# Substitutions at an antibody interface with a clostridial cupin

How does an antibody grip a surface where oily side chains lie right beside charged ones? Burying hydrocarbon is generally favorable, but taking water away from a charge is costly unless a partner replaces it. This site on a cupin domain-containing protein from Clostridia poses both problems, and the binder is an antibody Fv. All structures and outcomes described here are computed by a model, and none is measured.

Target: MSIHDLGSFPVDWKEARKTGEFTKVTDETSLKVVSGDKTPVLLSFRASSDCVHMGDMVIPAGGVGPRQTEYDTHKGDAVFYVSKGTVTFLLPKTHDVYEVHEKEYVFIPENTQYKCINYASAVAKVIFIIAPEL

Starting design: VH: EVQLVQSGGGLVKPGGSLRLSCAASGIIFGIAIMSWVRQAPGKGLEWVSVIYYGDGIYYADSVKGRFTISRDNSKNTLYLQMNSLRAEDTAVYYCARLFINYDYYIYFDYWGQGTLVTVSS VL: DIQMTQSPSSLSASVGDRVTITCRASQSIDSNLNWYQQKPGKAPKLLIYAASTLQSGVPSRFSGSGSETEFTLTISSLHPDDFATYYCQQGYTFTGWTFGQGTKVEIK

Numbering runs sequentially along each chain, without an antibody scheme. Binder residues are marked heavy-chain or light-chain. The target's strands present nonpolar L31, V34, L42 and V58 along with charged K32, D56 and K125, and a loop adds acidic D27 and E28. Each design is built from and compared with the working design, meaning the best so far.

## Heavy-chain Y53I and R97K with light-chain F94G

What happens when heavy-chain Y53I and R97K arrive together with light-chain F94G? Predicted affinity decreases sharply. In the starting design, heavy-chain Y53 in CDR-H2 rests against target L6, G7 and L31, and heavy-chain R97 in CDR-H3 forms a salt bridge with target E28. Light-chain F94 in CDR-L3 covers target V34, P40, L42, V58 and P60.

The model cannot place the variant reliably. Losing both rings probably sacrifices nonpolar burial, though no single substitution can be blamed. The starting design remains the working design.

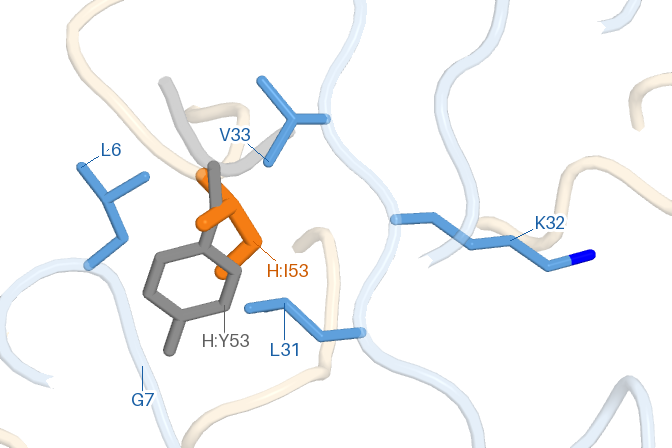
Heavy-chain Y53I beside target L6, G7 and L31, with the old side chain gray, the new one orange and target residues blue. These views use one predicted model apiece and draw its polar contacts as dashes; the discussion ignores those that don't recur across predictions.

## Heavy-chain Y53R

Can a charged side chain replace that tyrosine, as in heavy-chain Y53R? The substitution is predicted to destabilize the complex and is dropped. No dependable structure shows where arginine goes, but target L6, G7 and L31 offer no negative charge, so they plausibly suit a neutral ring better.

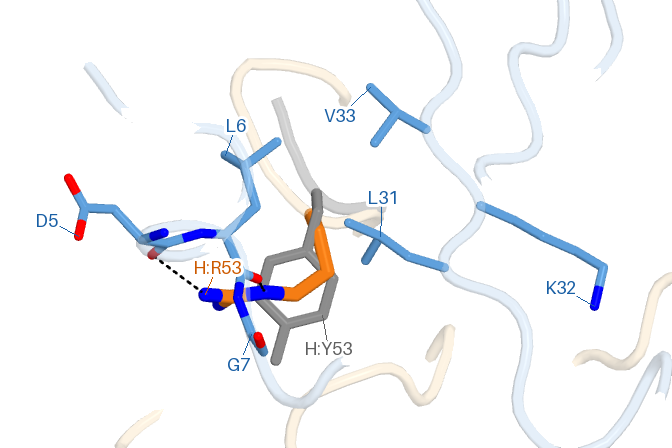
Heavy-chain Y53R with target D5, L6, G7 and L31.

## Light-chain F94T

How does the small, branched side chain of light-chain F94T fare? By the model, this design is less likely to bind, and it is set aside. Its bound arrangement is uncertain. Threonine presumably covers less of the patch around target V34, L42 and V58 than phenylalanine does, while bringing a hydroxyl into oily surroundings.

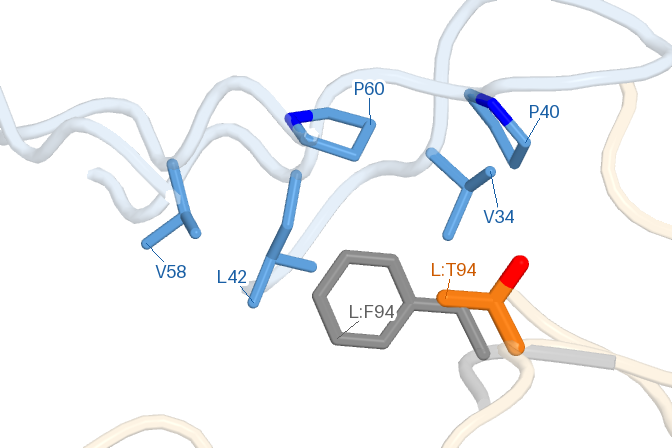
Light-chain F94T with target V34, P40, L42, V58 and P60.

## Heavy-chain Y53R, G56A and Y102N

What if heavy-chain Y53R is joined by G56A and Y102N? Predicted affinity decreases, so the working design stands. Beforehand, heavy-chain G56 in CDR-H2 only grazes target V34, while heavy-chain Y102 in CDR-H3 lies against target D27 and makes a backbone hydrogen bond to it. The new contacts cannot be read with confidence. Since the arginine is unfavorable alone, this result says little about its companions.

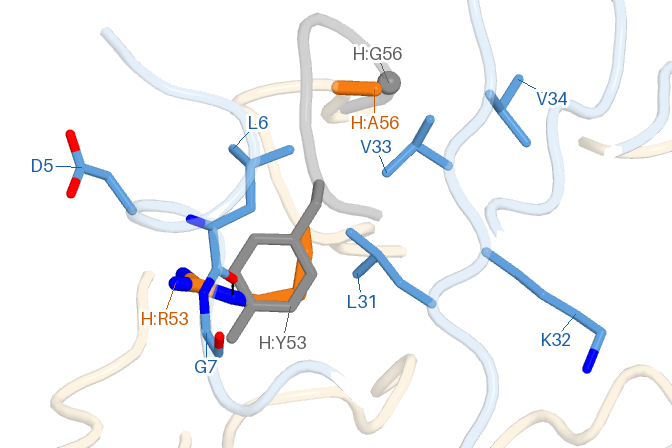
Heavy-chain Y53R and G56A near target L6, G7, L31 and V34.

## Heavy-chain F99Y

Does adding a hydroxyl through heavy-chain F99Y matter? Predicted affinity stays about the same. This CDR-H3 phenylalanine leans on target D27 and E28. Tyrosine still touches E28 and forms hydrogen bonds to D27 and the E28 backbone, but the salt bridge from heavy-chain R97 to target E28 disappears. Gain and loss may cancel, and phenylalanine is retained.

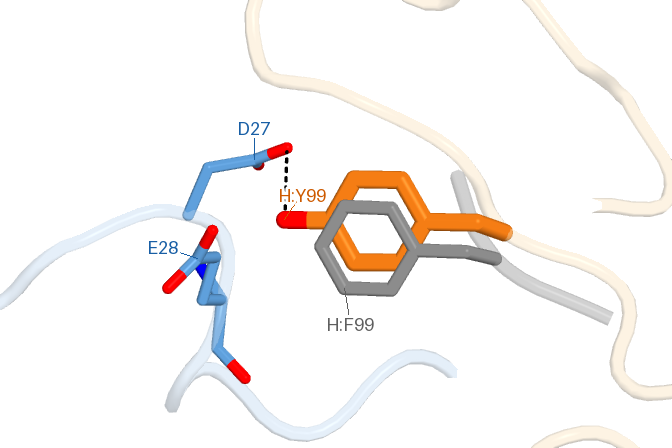
Heavy-chain F99Y beside target D27 and E28.

## Light-chain G91S

What does light-chain G91S do in CDR-L3? It is predicted to stabilize the complex and enters the working design. Neither glycine nor serine touches the target consistently, and heavy-chain Y58 loses its packing against target G36, so the contacts do not explain the gain. One possibility is that serine restricts the loop's flexibility.

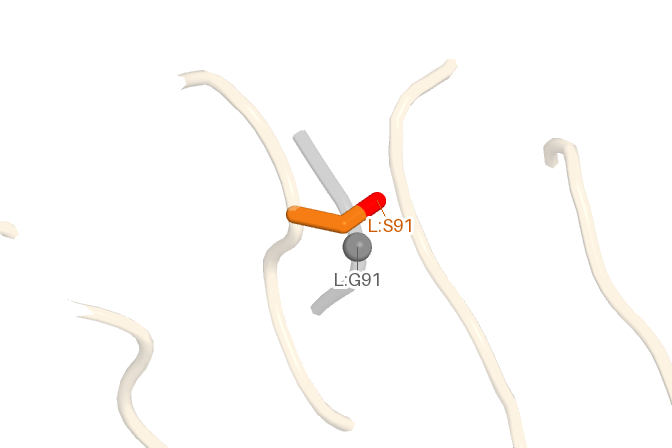
Light-chain G91S, with no target residue close enough to draw.

## Heavy-chain I31T, F99N and I100D

How does the site respond to the more polar set of heavy-chain I31T, F99N and I100D? The model finds binding far less likely, and none is kept. In the working design, heavy-chain I31 in CDR-H1 meets target S8, T29 and L31, and heavy-chain F99 lies on the acidic loop. Heavy-chain I100 contacts target K32 and L42, with a backbone hydrogen bond to K32.

The variant has no reliable placement. Reduced nonpolar surface and a new charge that is costly to bury could both contribute.

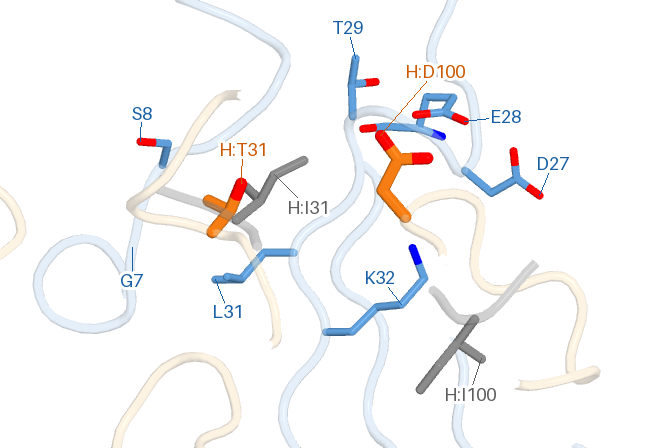
Heavy-chain I31T and I100D, overlaid on the working design's pose, near target S8, T29, L31 and K32.

## Heavy-chain Y104G

What follows when heavy-chain Y104G removes a whole CDR-H3 side chain? The predicted stability of the complex is essentially unchanged. Tyrosine touches target L42, D56, V58 and K125 and hydrogen-bonds to D56. Glycine makes no lasting contact, and heavy-chain Y102 also loses touch with target R46. The ring therefore seems to bring little net benefit despite its contacts. With no gain, the working design stays as it is.

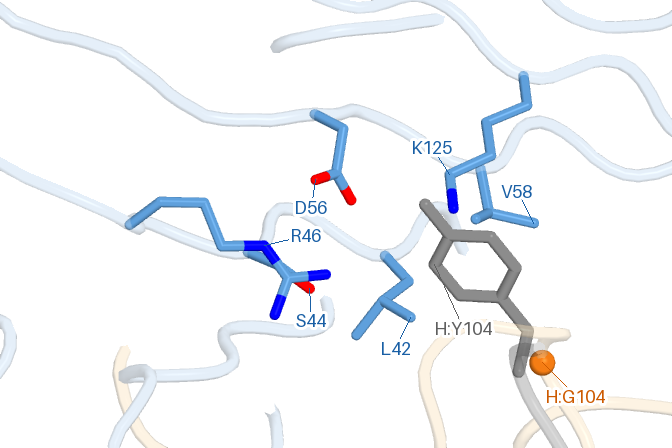
Heavy-chain Y104G with target L42, R46, D56, V58 and K125.

## Heavy-chain Y52H, R97L and Y104F

What comes of combining heavy-chain Y52H, R97L and Y104F? They are predicted to destabilize the complex greatly and are discarded. Heavy-chain Y52 in CDR-H2 ordinarily sits against target V34, and histidine is smaller and more polar. Leucine cannot reproduce arginine's salt bridge to target E28, and phenylalanine lacks the hydroxyl that bonds to target D56. The resulting structure is uncertain, and these effects cannot be separated.

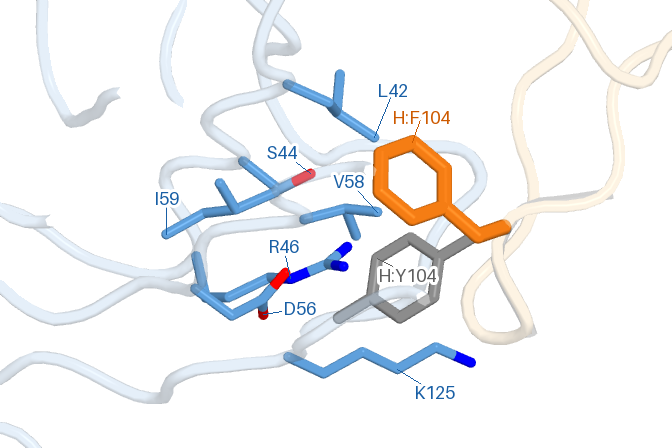
Heavy-chain Y104F, overlaid on the working design's pose, near target L42, D56, V58 and K125.

## Heavy-chain Y53H

Does a smaller ring, from heavy-chain Y53H, shift the balance? By the model, binding is about as likely as before, and tyrosine stays. Histidine keeps the contact with target L31, gives up L6 and G7, and hydrogen-bonds to the K32 backbone through both its side chain and its own backbone.

Elsewhere, heavy-chain G30 and I31 lose contacts with target S8, and heavy-chain I100 loses its hydrogen bond to target K32. The exchange appears roughly even.

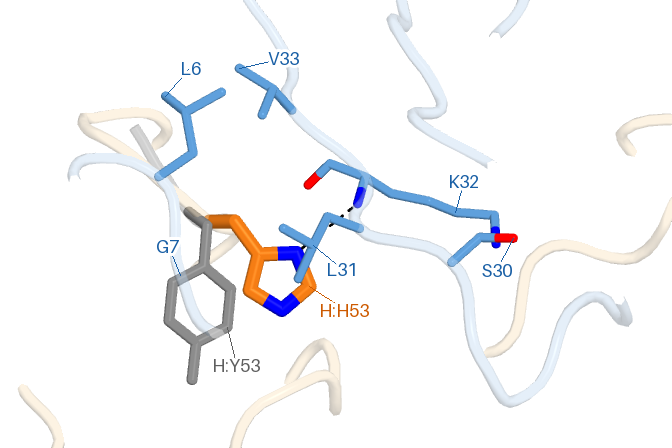
Heavy-chain Y53H with target L6, G7, L31 and K32.

## Heavy-chain Y104D

What does a negative charge do in heavy-chain Y104D? Predicted affinity increases, and this becomes the working design. Aspartate gives up tyrosine's contact with target L42 and its hydrogen bond to D56, but still touches V58 and forms a salt bridge with K125. Neighboring heavy-chain D103 gains a backbone hydrogen bond to that lysine.

The attraction apparently outweighs repulsion from nearby target D56. Because glycine brings no gain here, the benefit probably comes from the carboxylate rather than from simply removing the ring.

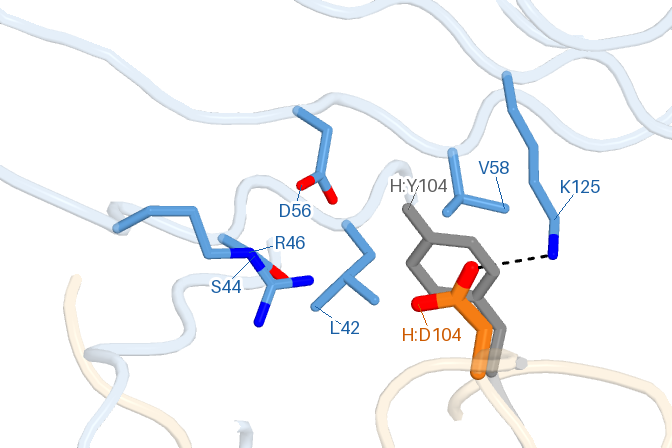
Heavy-chain Y104D with target L42, D56, V58 and K125.

## Heavy-chain F99Q

Would the target's acidic loop prefer the amide of heavy-chain F99Q? This design is less likely to bind, by the model, and is not kept. Where phenylalanine rests on target D27 and E28, glutamine finds no persistent partner. Since tyrosine is tolerated, a flat, rigid ring seems to matter more here than the capacity for hydrogen bonding.

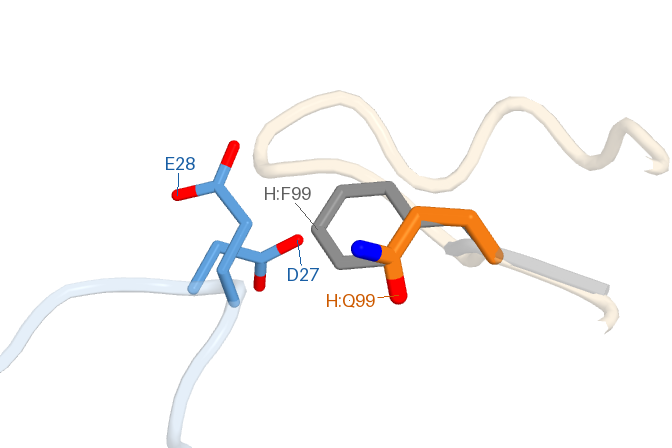
Heavy-chain F99Q beside target D27 and E28.

## Light-chain F94Y

What difference does the extra hydroxyl of light-chain F94Y make? Predicted affinity decreases, leaving the working design unchanged. Phenylalanine now contacts target V34, V41, L42, V58 and P60, whereas tyrosine meets V34, P40 and L42. The hydrogen bond from heavy-chain D103 to target K125 also goes. As with threonine, a hydroxyl may be a poor match for this nonpolar patch.

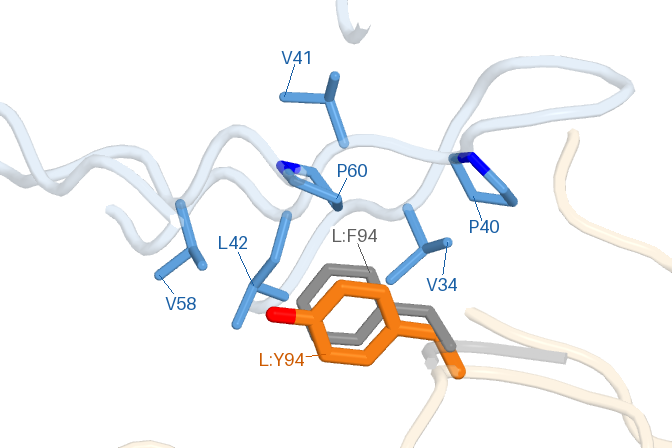
Light-chain F94Y with target V34, P40, V41, L42, V58 and P60.

## Heavy-chain I33V and Y107W with light-chain F94L

How do heavy-chain I33V and Y107W fare alongside light-chain F94L? Together they are predicted to stabilize the complex, and all are carried forward. In CDR-H1, valine settles against target K32, which isoleucine only brushes. Neither residue at heavy-chain position 107 engages the target steadily. Heavy-chain Y53 gains contact with target V33 and backbone-to-backbone hydrogen bonds with K32 and V34, while heavy-chain D103 loses its bond to target K125.

Light-chain L94 touches target V34, P40 and L42, just as tyrosine does, but has no hydroxyl. That difference and the closer backbone pairing may both help, although no substitution can be credited alone.

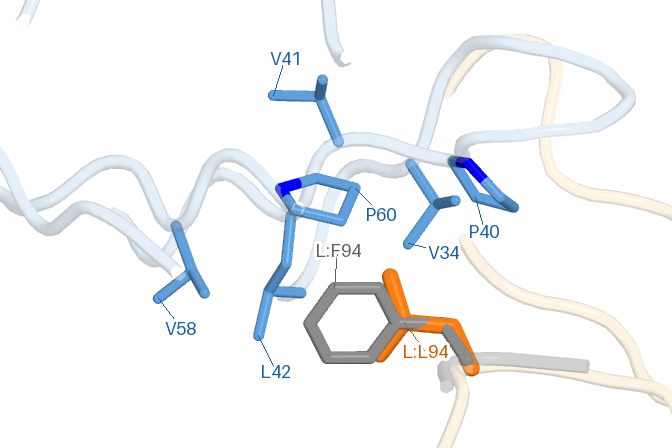
Light-chain F94L with target V34, P40, V41, L42, V58 and P60.

## Light-chain T95L

What about a leucine next door, from light-chain T95L? Predicted affinity hardly moves, so threonine remains. Leucine turns a glancing contact with target P40 into real packing, which apparently adds too little to matter.

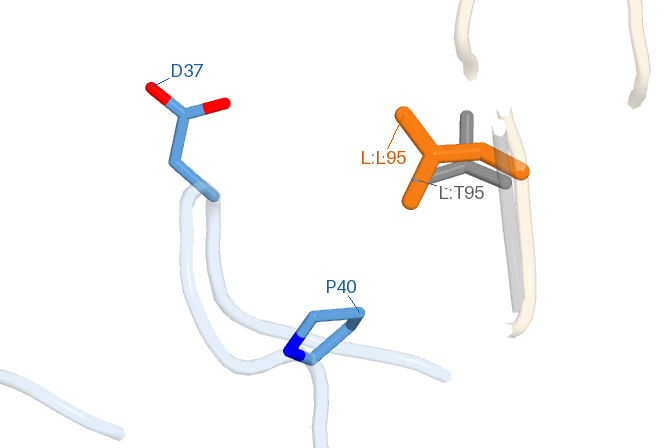
Light-chain T95L beside target D37 and P40.

## Heavy-chain Y52N

Can a small amide serve in CDR-H2, as in heavy-chain Y52N? Predicted affinity decreases steeply, and the substitution is rejected. The model gives no trustworthy arrangement for the variant. Because nothing else changes, the result suggests that tyrosine is important for covering target V34, supporting its own loop, or both.

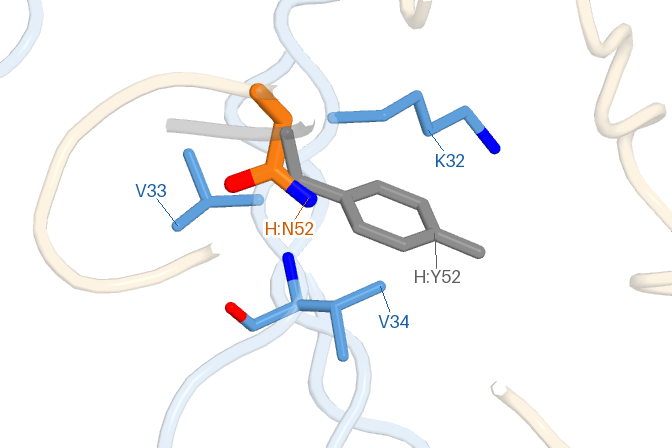
Heavy-chain Y52N with target K32, V33 and V34.

## What this target wants from a binder

The best design carries heavy-chain I33V, Y104D and Y107W with light-chain G91S and F94L. Its predicted affinity is far above that of the start, and its interface is modelled with confidence.

Final design: VH: EVQLVQSGGGLVKPGGSLRLSCAASGIIFGIAVMSWVRQAPGKGLEWVSVIYYGDGIYYADSVKGRFTISRDNSKNTLYLQMNSLRAEDTAVYYCARLFINYDDYIWFDYWGQGTLVTVSS VL: DIQMTQSPSSLSASVGDRVTITCRASQSIDSNLNWYQQKPGKAPKLLIYAASTLQSGVPSRFSGSGSETEFTLTISSLHPDDFATYYCQQSYTLTGWTFGQGTKVEIK

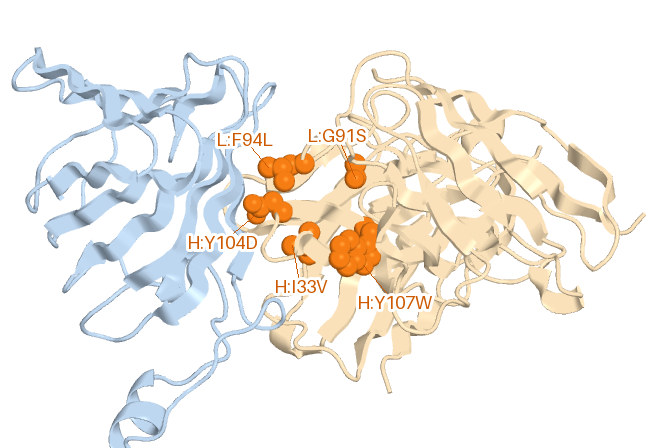
The whole final complex, with the target pale blue, the binder pale orange and side chains that differ from the start as orange spheres.

The predictions favor uncharged cover for the target's nonpolar surface. That means tyrosine at heavy-chain 52 against target V34, a ring at heavy-chain 53 against target L31, and leucine or phenylalanine at light-chain 94 over target V34, P40 and L42. The best design also retains heavy-chain I31 and I100 and pairs the CDR-H2 backbone with target K32 and V34.

Around the charges, the predictions favor an aromatic ring at heavy-chain 99 on target D27 and E28, and aspartate at heavy-chain 104 facing target K125. Heavy-chain R97 keeps its salt bridge to target E28, though its separate worth is untested. Serine is preferred to glycine at light-chain 91, even without steady contact.

The changes to avoid, by the model, are a small amide at heavy-chain 52, arginine at heavy-chain 53, an amide in place of the ring at heavy-chain 99, and hydroxyl-bearing side chains at light-chain 94.